User: The target, a HEPN domain-containing protein, has this sequence: MTKEADQLLEKAGRAIRAATALLADDDADFAASRAYYAMFYCVQALLIEKGLRFSKHSGAIGAFGAHFAKTGDLDPRYHRWLLDAFDKRQIGDYGIDAVLTQDEVREMIERADILLAETARYLTAPEGD

The starting minibinder is: QEREEYDRFYDKFADYFAEFIEELERRGSSSSSDSDDDDFPVLDDEEMMKLFEKFAKKLGPSVDNPDLWERFIKLFFNLIRQ

Predicted structure:
Amino acid sequence: MTKEADQLLEKAGRAIRAATALLADDDADFAASRAYYAMFYCVQALLIEKGLRFSKHSGAIGAFGAHFAKTGDLDPRYHRWLLDAFDKRQIGDYGIDAVLTQDEVREMIERADILLAETARYLTAPEGD
Amino acid sequence: QEREEYDRFYDKFADYFAEFIEELERRGSSSSSDSDDDDFPVLDDEEMMKLFEKFAKKLGPSVDNPDLWERFIKLFFNLIRQ
Repeated sequence: MTKEADQLLEKAGRAIRAATALLADDDADFAASRAYYAMFYCVQALLIEKGLRFSKHSGAIGAFGAHFAKTGDLDPRYHRWLLDAFDKRQIGDYGIDAVLTQDEVREMIERADILLAETARYLTAPEGD
Repeated sequence: QEREEYDRFYDKFADYFAEFIEELERRGSSSSSDSDDDDFPVLDDEEMMKLFEKFAKKLGPSVDNPDLWERFIKLFFNLIRQ
């Protein structure tokens, strides 16, 4: 695992802790944003290890699907979780009319934590064992 | 029941979005780019609508809930803009 990927996973861990604190402070909108970015940093770490960089969310999310979910390298449900989180971040960042619930955001944080653990396992696993 | 429908919707959306991005990458690889990112090129409105229609045609038979369909359309265009 490269230094950049390791730094992204550390950043993902910090984002999860921030999301947890924000949700405990009843800031569901900001917590959702942090939970999404935790997942996004995991995706960027995976892509960097394949020599890929994306500045747009769409590029990174699509490439994750193509290179990790469709191949079965990682559970395809993580791609669905990422899209759901992106959708909910849009609600939290830009939606004035929509309200994210505590339960919805708690689920996002739980999913981000799972994805971080699986990303770390994947990137530190010996190849060709 | 509604949760399972949402999960199936996002699964299918994810699959077809990955195919959509792969198509964009194929089109972009034939043009010069000033970016050192792997991002796809910007399409004009006609090209975007054609690709959206192909994408929607694949997903449409599985989405008979109008609220989910509206959310799908919003998600697609929000993703493309970011």

Where do they meet?

Reply: The binder's first helix lies along a helical target surface that includes Gly62, Gly65, His79, Arg80 and Leu83. An acidic binder loop reaches target residues 53 to 56, and the third helix meets target Phe86 and Asp87. All structures and binding effects here are computed, not measured in a laboratory.

User: What does Leu79Tyr do to the binder?

Reply: Predicted affinity decreases, so the starting design remains the reference, the best so far. Leu79 rests against target Phe86, and its backbone hydrogen-bonds to target Ser58. The mutant has no reliable pose, but tyrosine may be too bulky here.

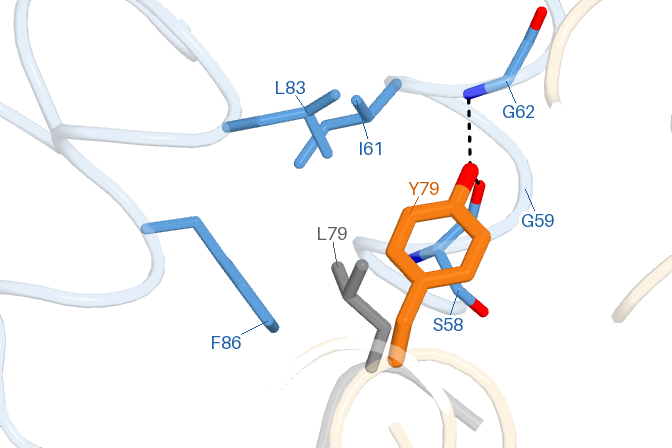
Leu79Tyr near target Ser58 and Phe86, with the old side chain gray, the new one orange and target residues blue. The close-ups each come from a single predicted structure, whose polar contacts are dashed; the description keeps to bonds found in a majority of the models.

User: What about Asp37Ser, Arg71Lys and Asn78Gln?

Reply: Computed binding goes down. The original residues hydrogen-bond to target Ser55, pair with target Asp87 and touch target Gln90, respectively. With the mutant's placement uncertain, no single substitution can be blamed.

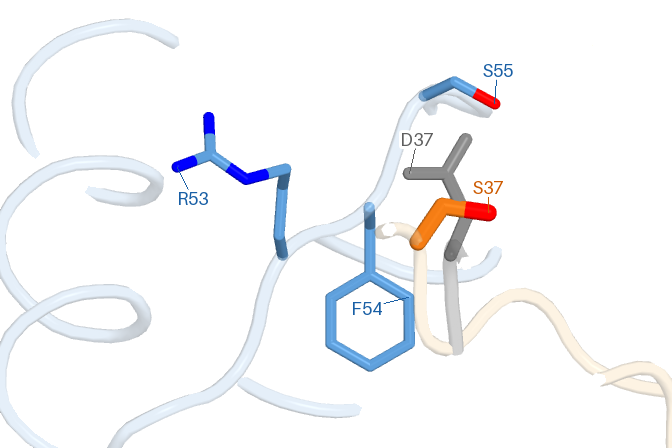
Asp37Ser beside target Arg53, Phe54 and Ser55.

User: And Tyr10Phe, Phe17Gly and Glu25Lys?

Reply: These lower predicted affinity, and no dependable pose emerges. They remove the hydroxyl that can bond to target Asp87, delete the ring against target Ser58 and Gly62, and reverse a charge near target Phe54.

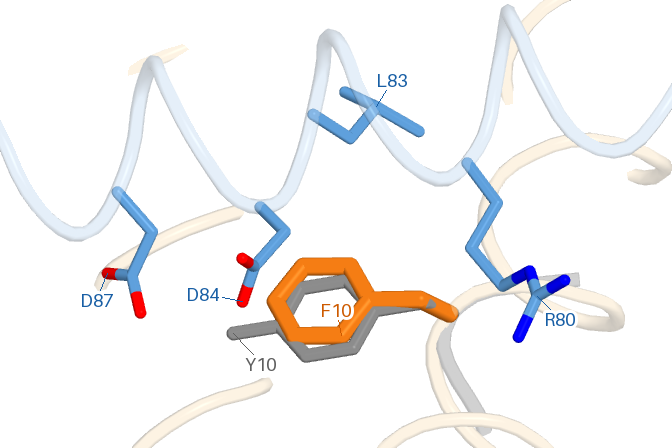
Tyr10Phe with target Arg80, Leu83, Asp84 and Asp87.

User: How do Asp11Glu, Phe40Trp and Leu75Ala fare?

Reply: Computed binding falls. In the reference, Asp11 pairs with target Arg80, Phe40 touches target Ser58, and Leu75 covers target Phe86 and Asp87. Alanine may leave a gap, though the new arrangement is unresolved.

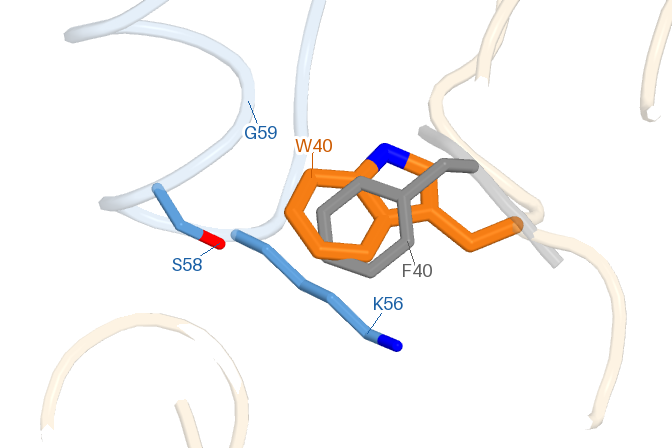
Phe40Trp near target Lys56, Ser58 and Gly59.

User: What happens with Tyr10Leu, Ala14Ser and Asp38Leu?

Reply: Predicted affinity increases, making this mutant the reference. Leu10 retains contact with target Asp84 but lacks tyrosine's bond to target Asp87. Ser14 stays against target His79, while Leu38 loses the hydrogen bonds to target Arg53. Elsewhere, binder Tyr6 gains a bond to target Asp84 and Phe17 reaches target Ile61, so the helix may settle better.

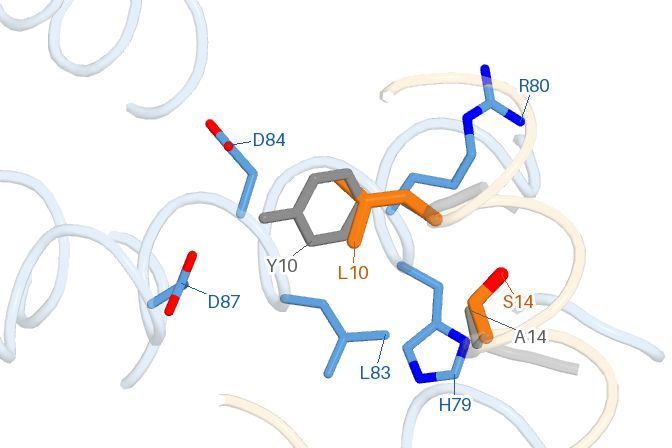
Tyr10Leu and Ala14Ser with target His79, Leu83 and Asp84.

User: Then Phe17Ser, Glu22Val and Asn78Phe?

Reply: Computed binding drops sharply, with no trustworthy pose. Serine probably cannot replace the ring against target Ile61 and Gly62. Valine also forfeits a salt bridge to target Lys70, and phenylalanine adds bulk by target Phe86.

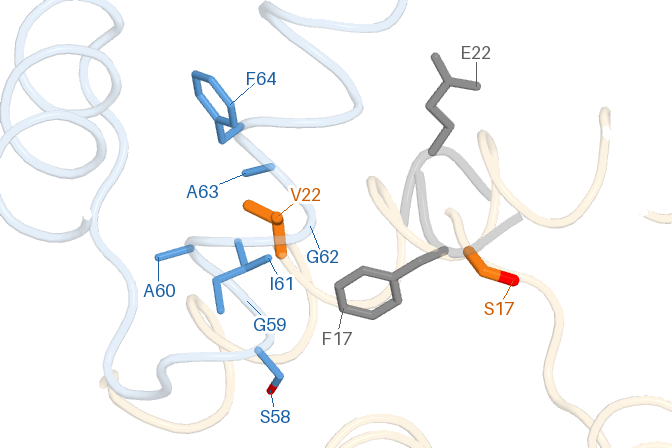
Phe17Ser and Glu22Val, overlaid on the reference pose, with target Ser58, Ile61 and Gly62.

User: What of Ala18Leu, Leu38Arg and Leu79Tyr?

Reply: Predicted affinity decreases greatly. Ala18 lies against target Gly65 and Lys70, Leu79 against target Ser58, Leu83 and Phe86, while Leu38 only grazes target Phe54. Crowding at 18 and 79 is plausible, although the mutant cannot be placed reliably.

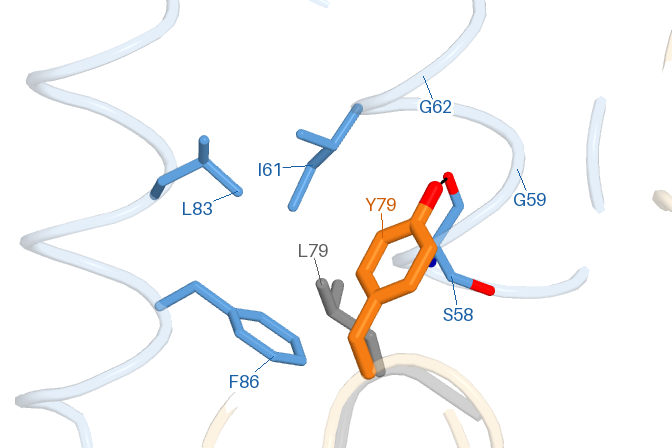
Leu79Tyr among target Ser58, Leu83 and Phe86.

User: Suppose we take Tyr6Trp and Phe40Asp?

Reply: Computed binding goes up, and both join the reference. Trp6 preserves the hydrogen bond to target Asp84 and lays its larger ring against target Asp87. Position 40 leaves target Ser58, with aspartate now hydrogen-bonding to target Ser55 in place of binder Asp39. Phe17 also reaches target His79 and Leu83. Either substitution could account for the gain.

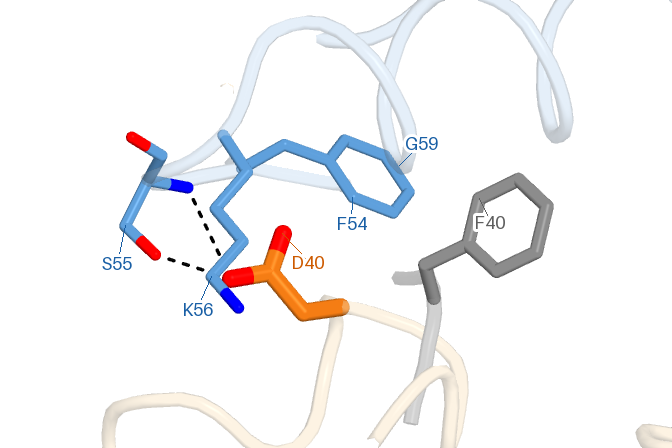
Phe40Asp near target Phe54 and Ser55, with the old binder overlaid on the new pose.

User: What does Ile21Gln do?

Reply: It decreases predicted affinity. Glutamine keeps isoleucine's contacts with target Gly62 and Ala66 and adds target Ala63, but its polar amide probably suits this nonpolar patch poorly. Binder Trp6 and Leu10 also lose contact with target Asp87 and Leu83, respectively.

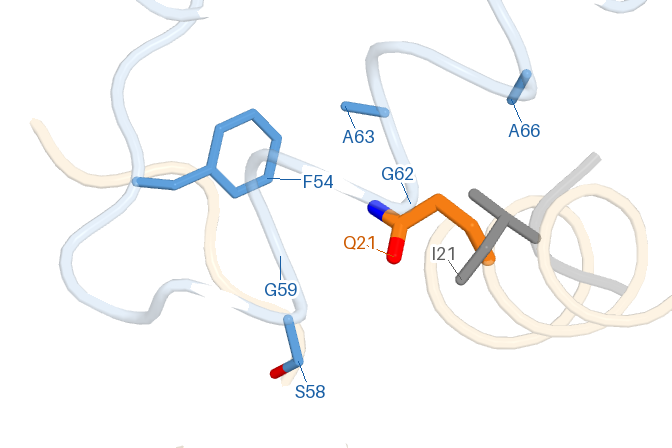
Ile21Gln facing target Gly62, Ala63 and Ala66.

User: And Phe17Trp?

Reply: Computed binding goes down. Tryptophan hydrogen-bonds to the backbone of target Ser58 but gives up phenylalanine's contacts with target Ile61, Gly62, His79 and Leu83. The double ring seems to fit this space less well.

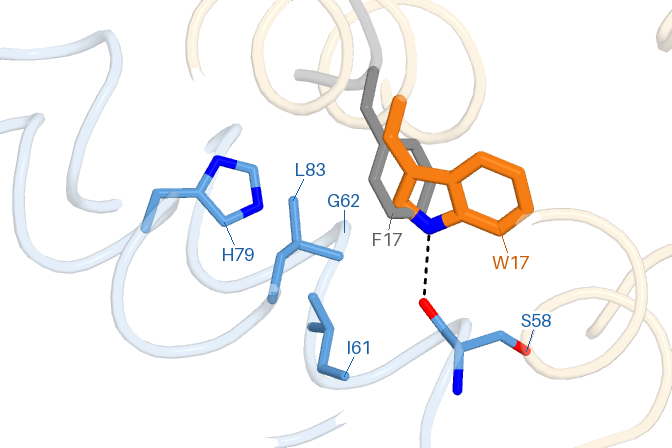
Phe17Trp with target Ser58, Ile61, Gly62, His79 and Leu83.

User: How about Phe17Tyr, Glu19Tyr and Leu75Val?

Reply: Predicted affinity falls steeply. The mutant adds a hydroxyl to the ring by target Ile61, removes a negative charge near target Lys70, and shortens the side chain against target Phe86. Lacking a credible pose, it does not reveal which matters.

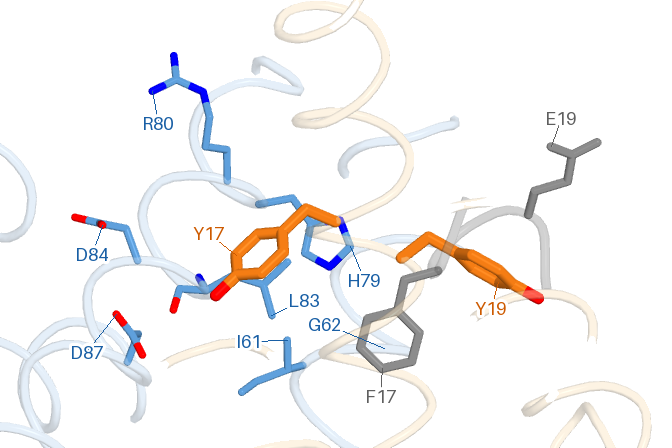
Glu19Tyr and Phe17Tyr, overlaid on the reference pose, with target Ile61, His79 and Leu83.

User: What follows from Asp11Arg, Asp40Tyr and Gln82Gly?

Reply: A large drop in computed binding. Arg11 turns a salt bridge with target Arg80 into a meeting of positive charges. Tyr40 loses the hydrogen bonds to target Ser55. Gly82 has no stable contact, whereas glutamine bonds to target His57, Ser58, Arg89 and Gln90. All three could contribute.

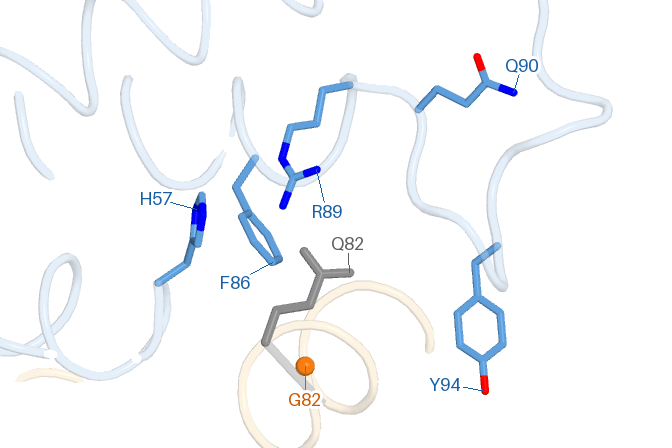
Gln82Gly near target His57, Phe86, Arg89 and Gln90.

User: And Phe17Gly by itself?

Reply: Predicted affinity decreases greatly, leaving no convincing pose. Glycine removes the ring touching target Ile61, Gly62, His79 and Leu83, and its flexibility may also destabilize the helix.

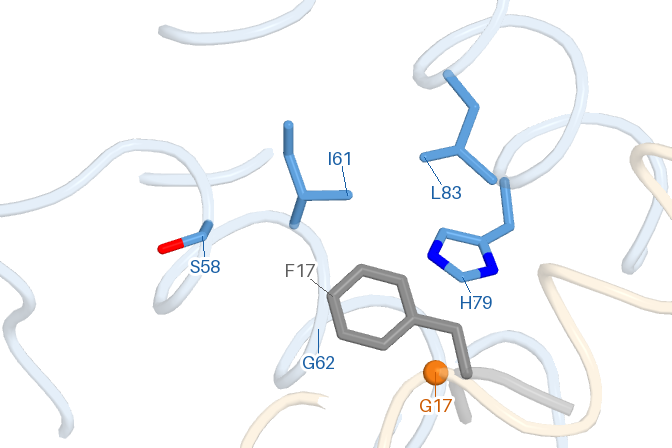
Phe17Gly among target Ile61, Gly62, His79 and Leu83.

User: What about Asp7Glu?

Reply: Computed binding goes up, and Glu7 enters the reference. Aspartate pairs only with target Arg80, while glutamate, one carbon longer, also reaches target Arg111. The added salt bridge apparently outweighs the nearby negative charge of target Glu107.

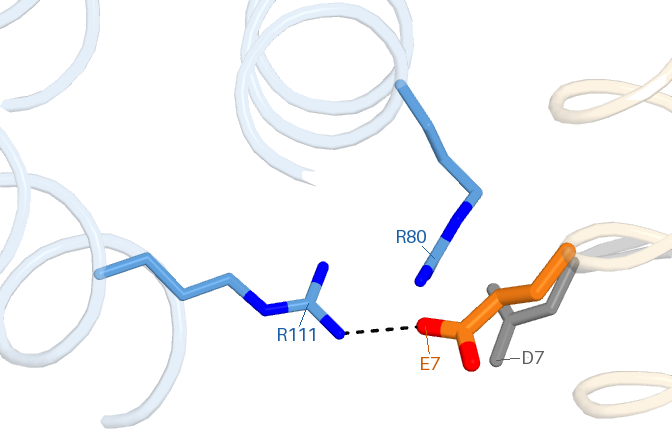
Asp7Glu with target Arg80 and Arg111.

User: How do Ile21Met, Asp40His and Asn78Ser compare?

Reply: Predicted affinity is much lower. Met21 trades target Ala66 for Ser58, and His40 leaves target Phe54, only brushing Lys56. Ser78 gains a hydrogen bond to target Gln90. Binder Leu10 loses target Leu83, and Phe17 loses target His79, suggesting that the first helix sits less well.

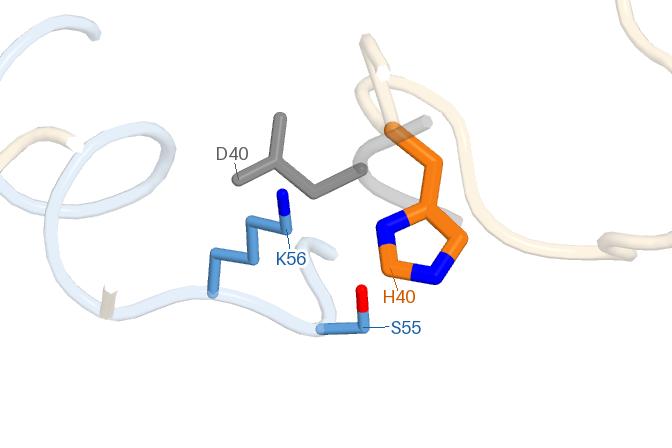
Asp40His near target Ser55 and Lys56, with the old binder overlaid on the new pose.

User: And Arg3Met, Leu43Tyr and Asn78Thr?

Reply: Computed binding goes far down. Methionine cannot maintain Arg3's salt bridge to target Glu107. The others alter side chains touching target Ser58 (position 43) and target Phe86 and Gln90 (position 78). The pose is too uncertain to separate their effects.

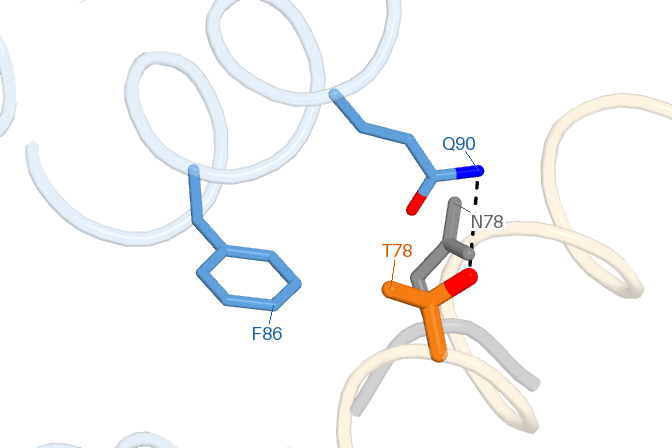
Asn78Thr beside target Phe86 and Gln90.

User: What happens with Phe17Tyr, Ile21Met and Glu22Met?

Reply: Predicted affinity increases, and this becomes the reference. Tyr17 keeps the ring's contacts, adds target Leu83 and hydrogen-bonds to the backbone of target Ser58. Flexible Met21 extends beyond target Gly62 and Ala66 to Phe54 and Ala63. Met22 still touches target Lys70 and adds Ala66, while binder Asp15 now pairs with that lysine. Tyr17 and Met21 each appeared in mutants predicted to bind worse, so their companions evidently matter, and no one substitution earns the credit.

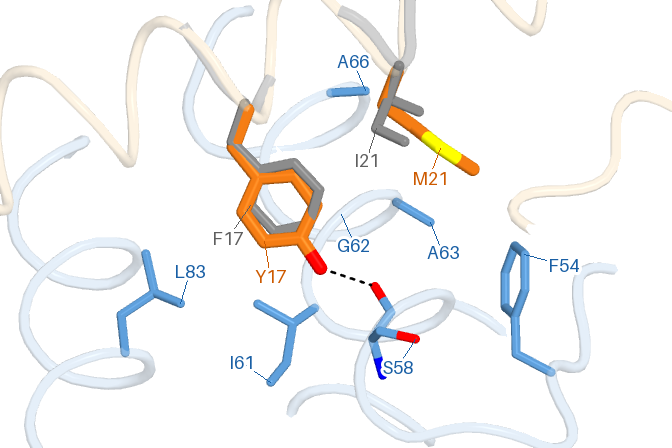
Phe17Tyr and Ile21Met with target Phe54, Ser58, Gly62 and Ala66.

User: What does Ala18Lys do?

Reply: Computed binding plunges, and the pose becomes unreliable. Alanine sits against target Gly65 and Lys70. Lysine is probably too large there, and may also repel the target lysine.

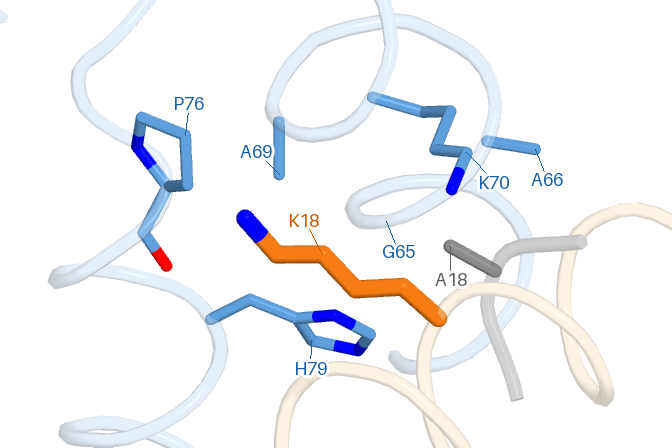
Ala18Lys, overlaid on the reference pose, near target Gly65 and Lys70.

User: And Ala18Ile, Ser29Val and Asp37Ala?

Reply: Predicted affinity decreases. Positions 29 and 37 have no lasting target contact before or after. Ile18 keeps alanine's contacts and adds target His79, but binder Asp15 loses its salt bridge to target Lys70. Bulk at 18 again seems unfavorable, though it is not isolated here.

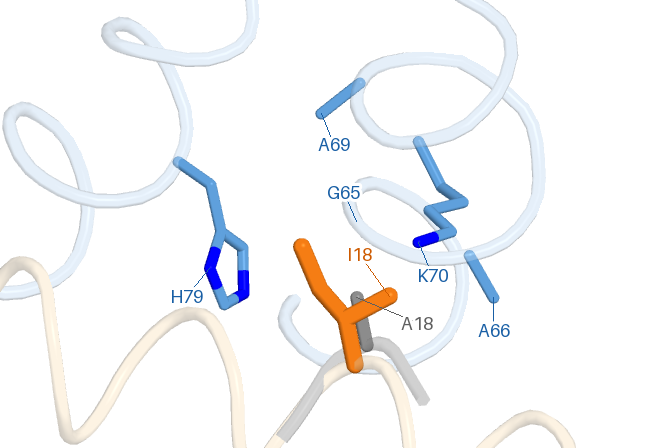
Ala18Ile with target Gly65, Lys70 and His79.

User: Which design is best overall?

Reply: The one carrying Tyr6Trp, Asp7Glu, Tyr10Leu, Ala14Ser, Phe17Tyr, Ile21Met, Glu22Met, Asp38Leu and Phe40Asp. Its modelled interface is confident, and its predicted binding is far better than the starting design's.

Its sequence is: QEREEWERFLDKFSDYYAEFMMELERRGSSSSSDSDDLDDPVLDDEEMMKLFEKFAKKLGPSVDNPDLWERFIKLFFNLIRQ

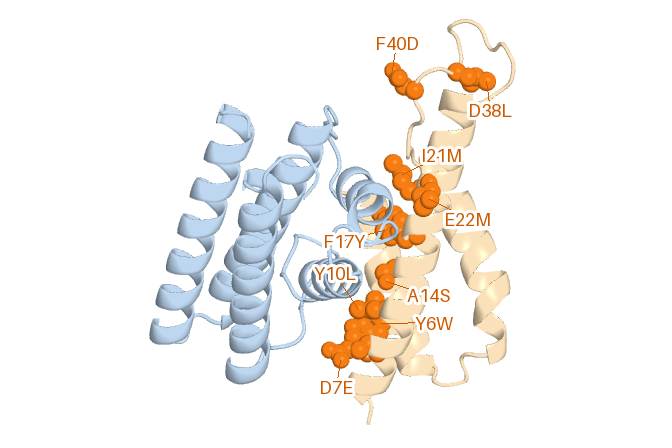
The final complex, with the target pale blue, the binder pale orange and side chains changed from the start as orange spheres.

User: What does this target want from a binder?

Reply: The predictions favor a helix with a single aromatic ring at 17, against target Ile61, Gly62, His79 and Leu83. Beside it they favor a small residue at 18, facing target Gly65, and a nonpolar one at 21, over target Gly62 and Ala66. Around this core, acidic residues complement the target's positive charges: Glu7 reaches Arg80 and Arg111, Asp11 meets Arg80, and Asp15 and Glu19 meet Lys70.

Binder Leu79 against target Phe86 completes the nonpolar surface. The best design also uses Trp6 by target Asp84, Leu10 by target Leu83, Met22 by target Ala66 and Gln82 by target His57 and Arg89, though none is tested alone.

Single substitutions argue against glycine or tryptophan at 17, lysine at 18, glutamine at 21 and tyrosine at 79. Less directly, the predictions discourage other bulky residues at 18, a positive charge at 11 and glycine at 82.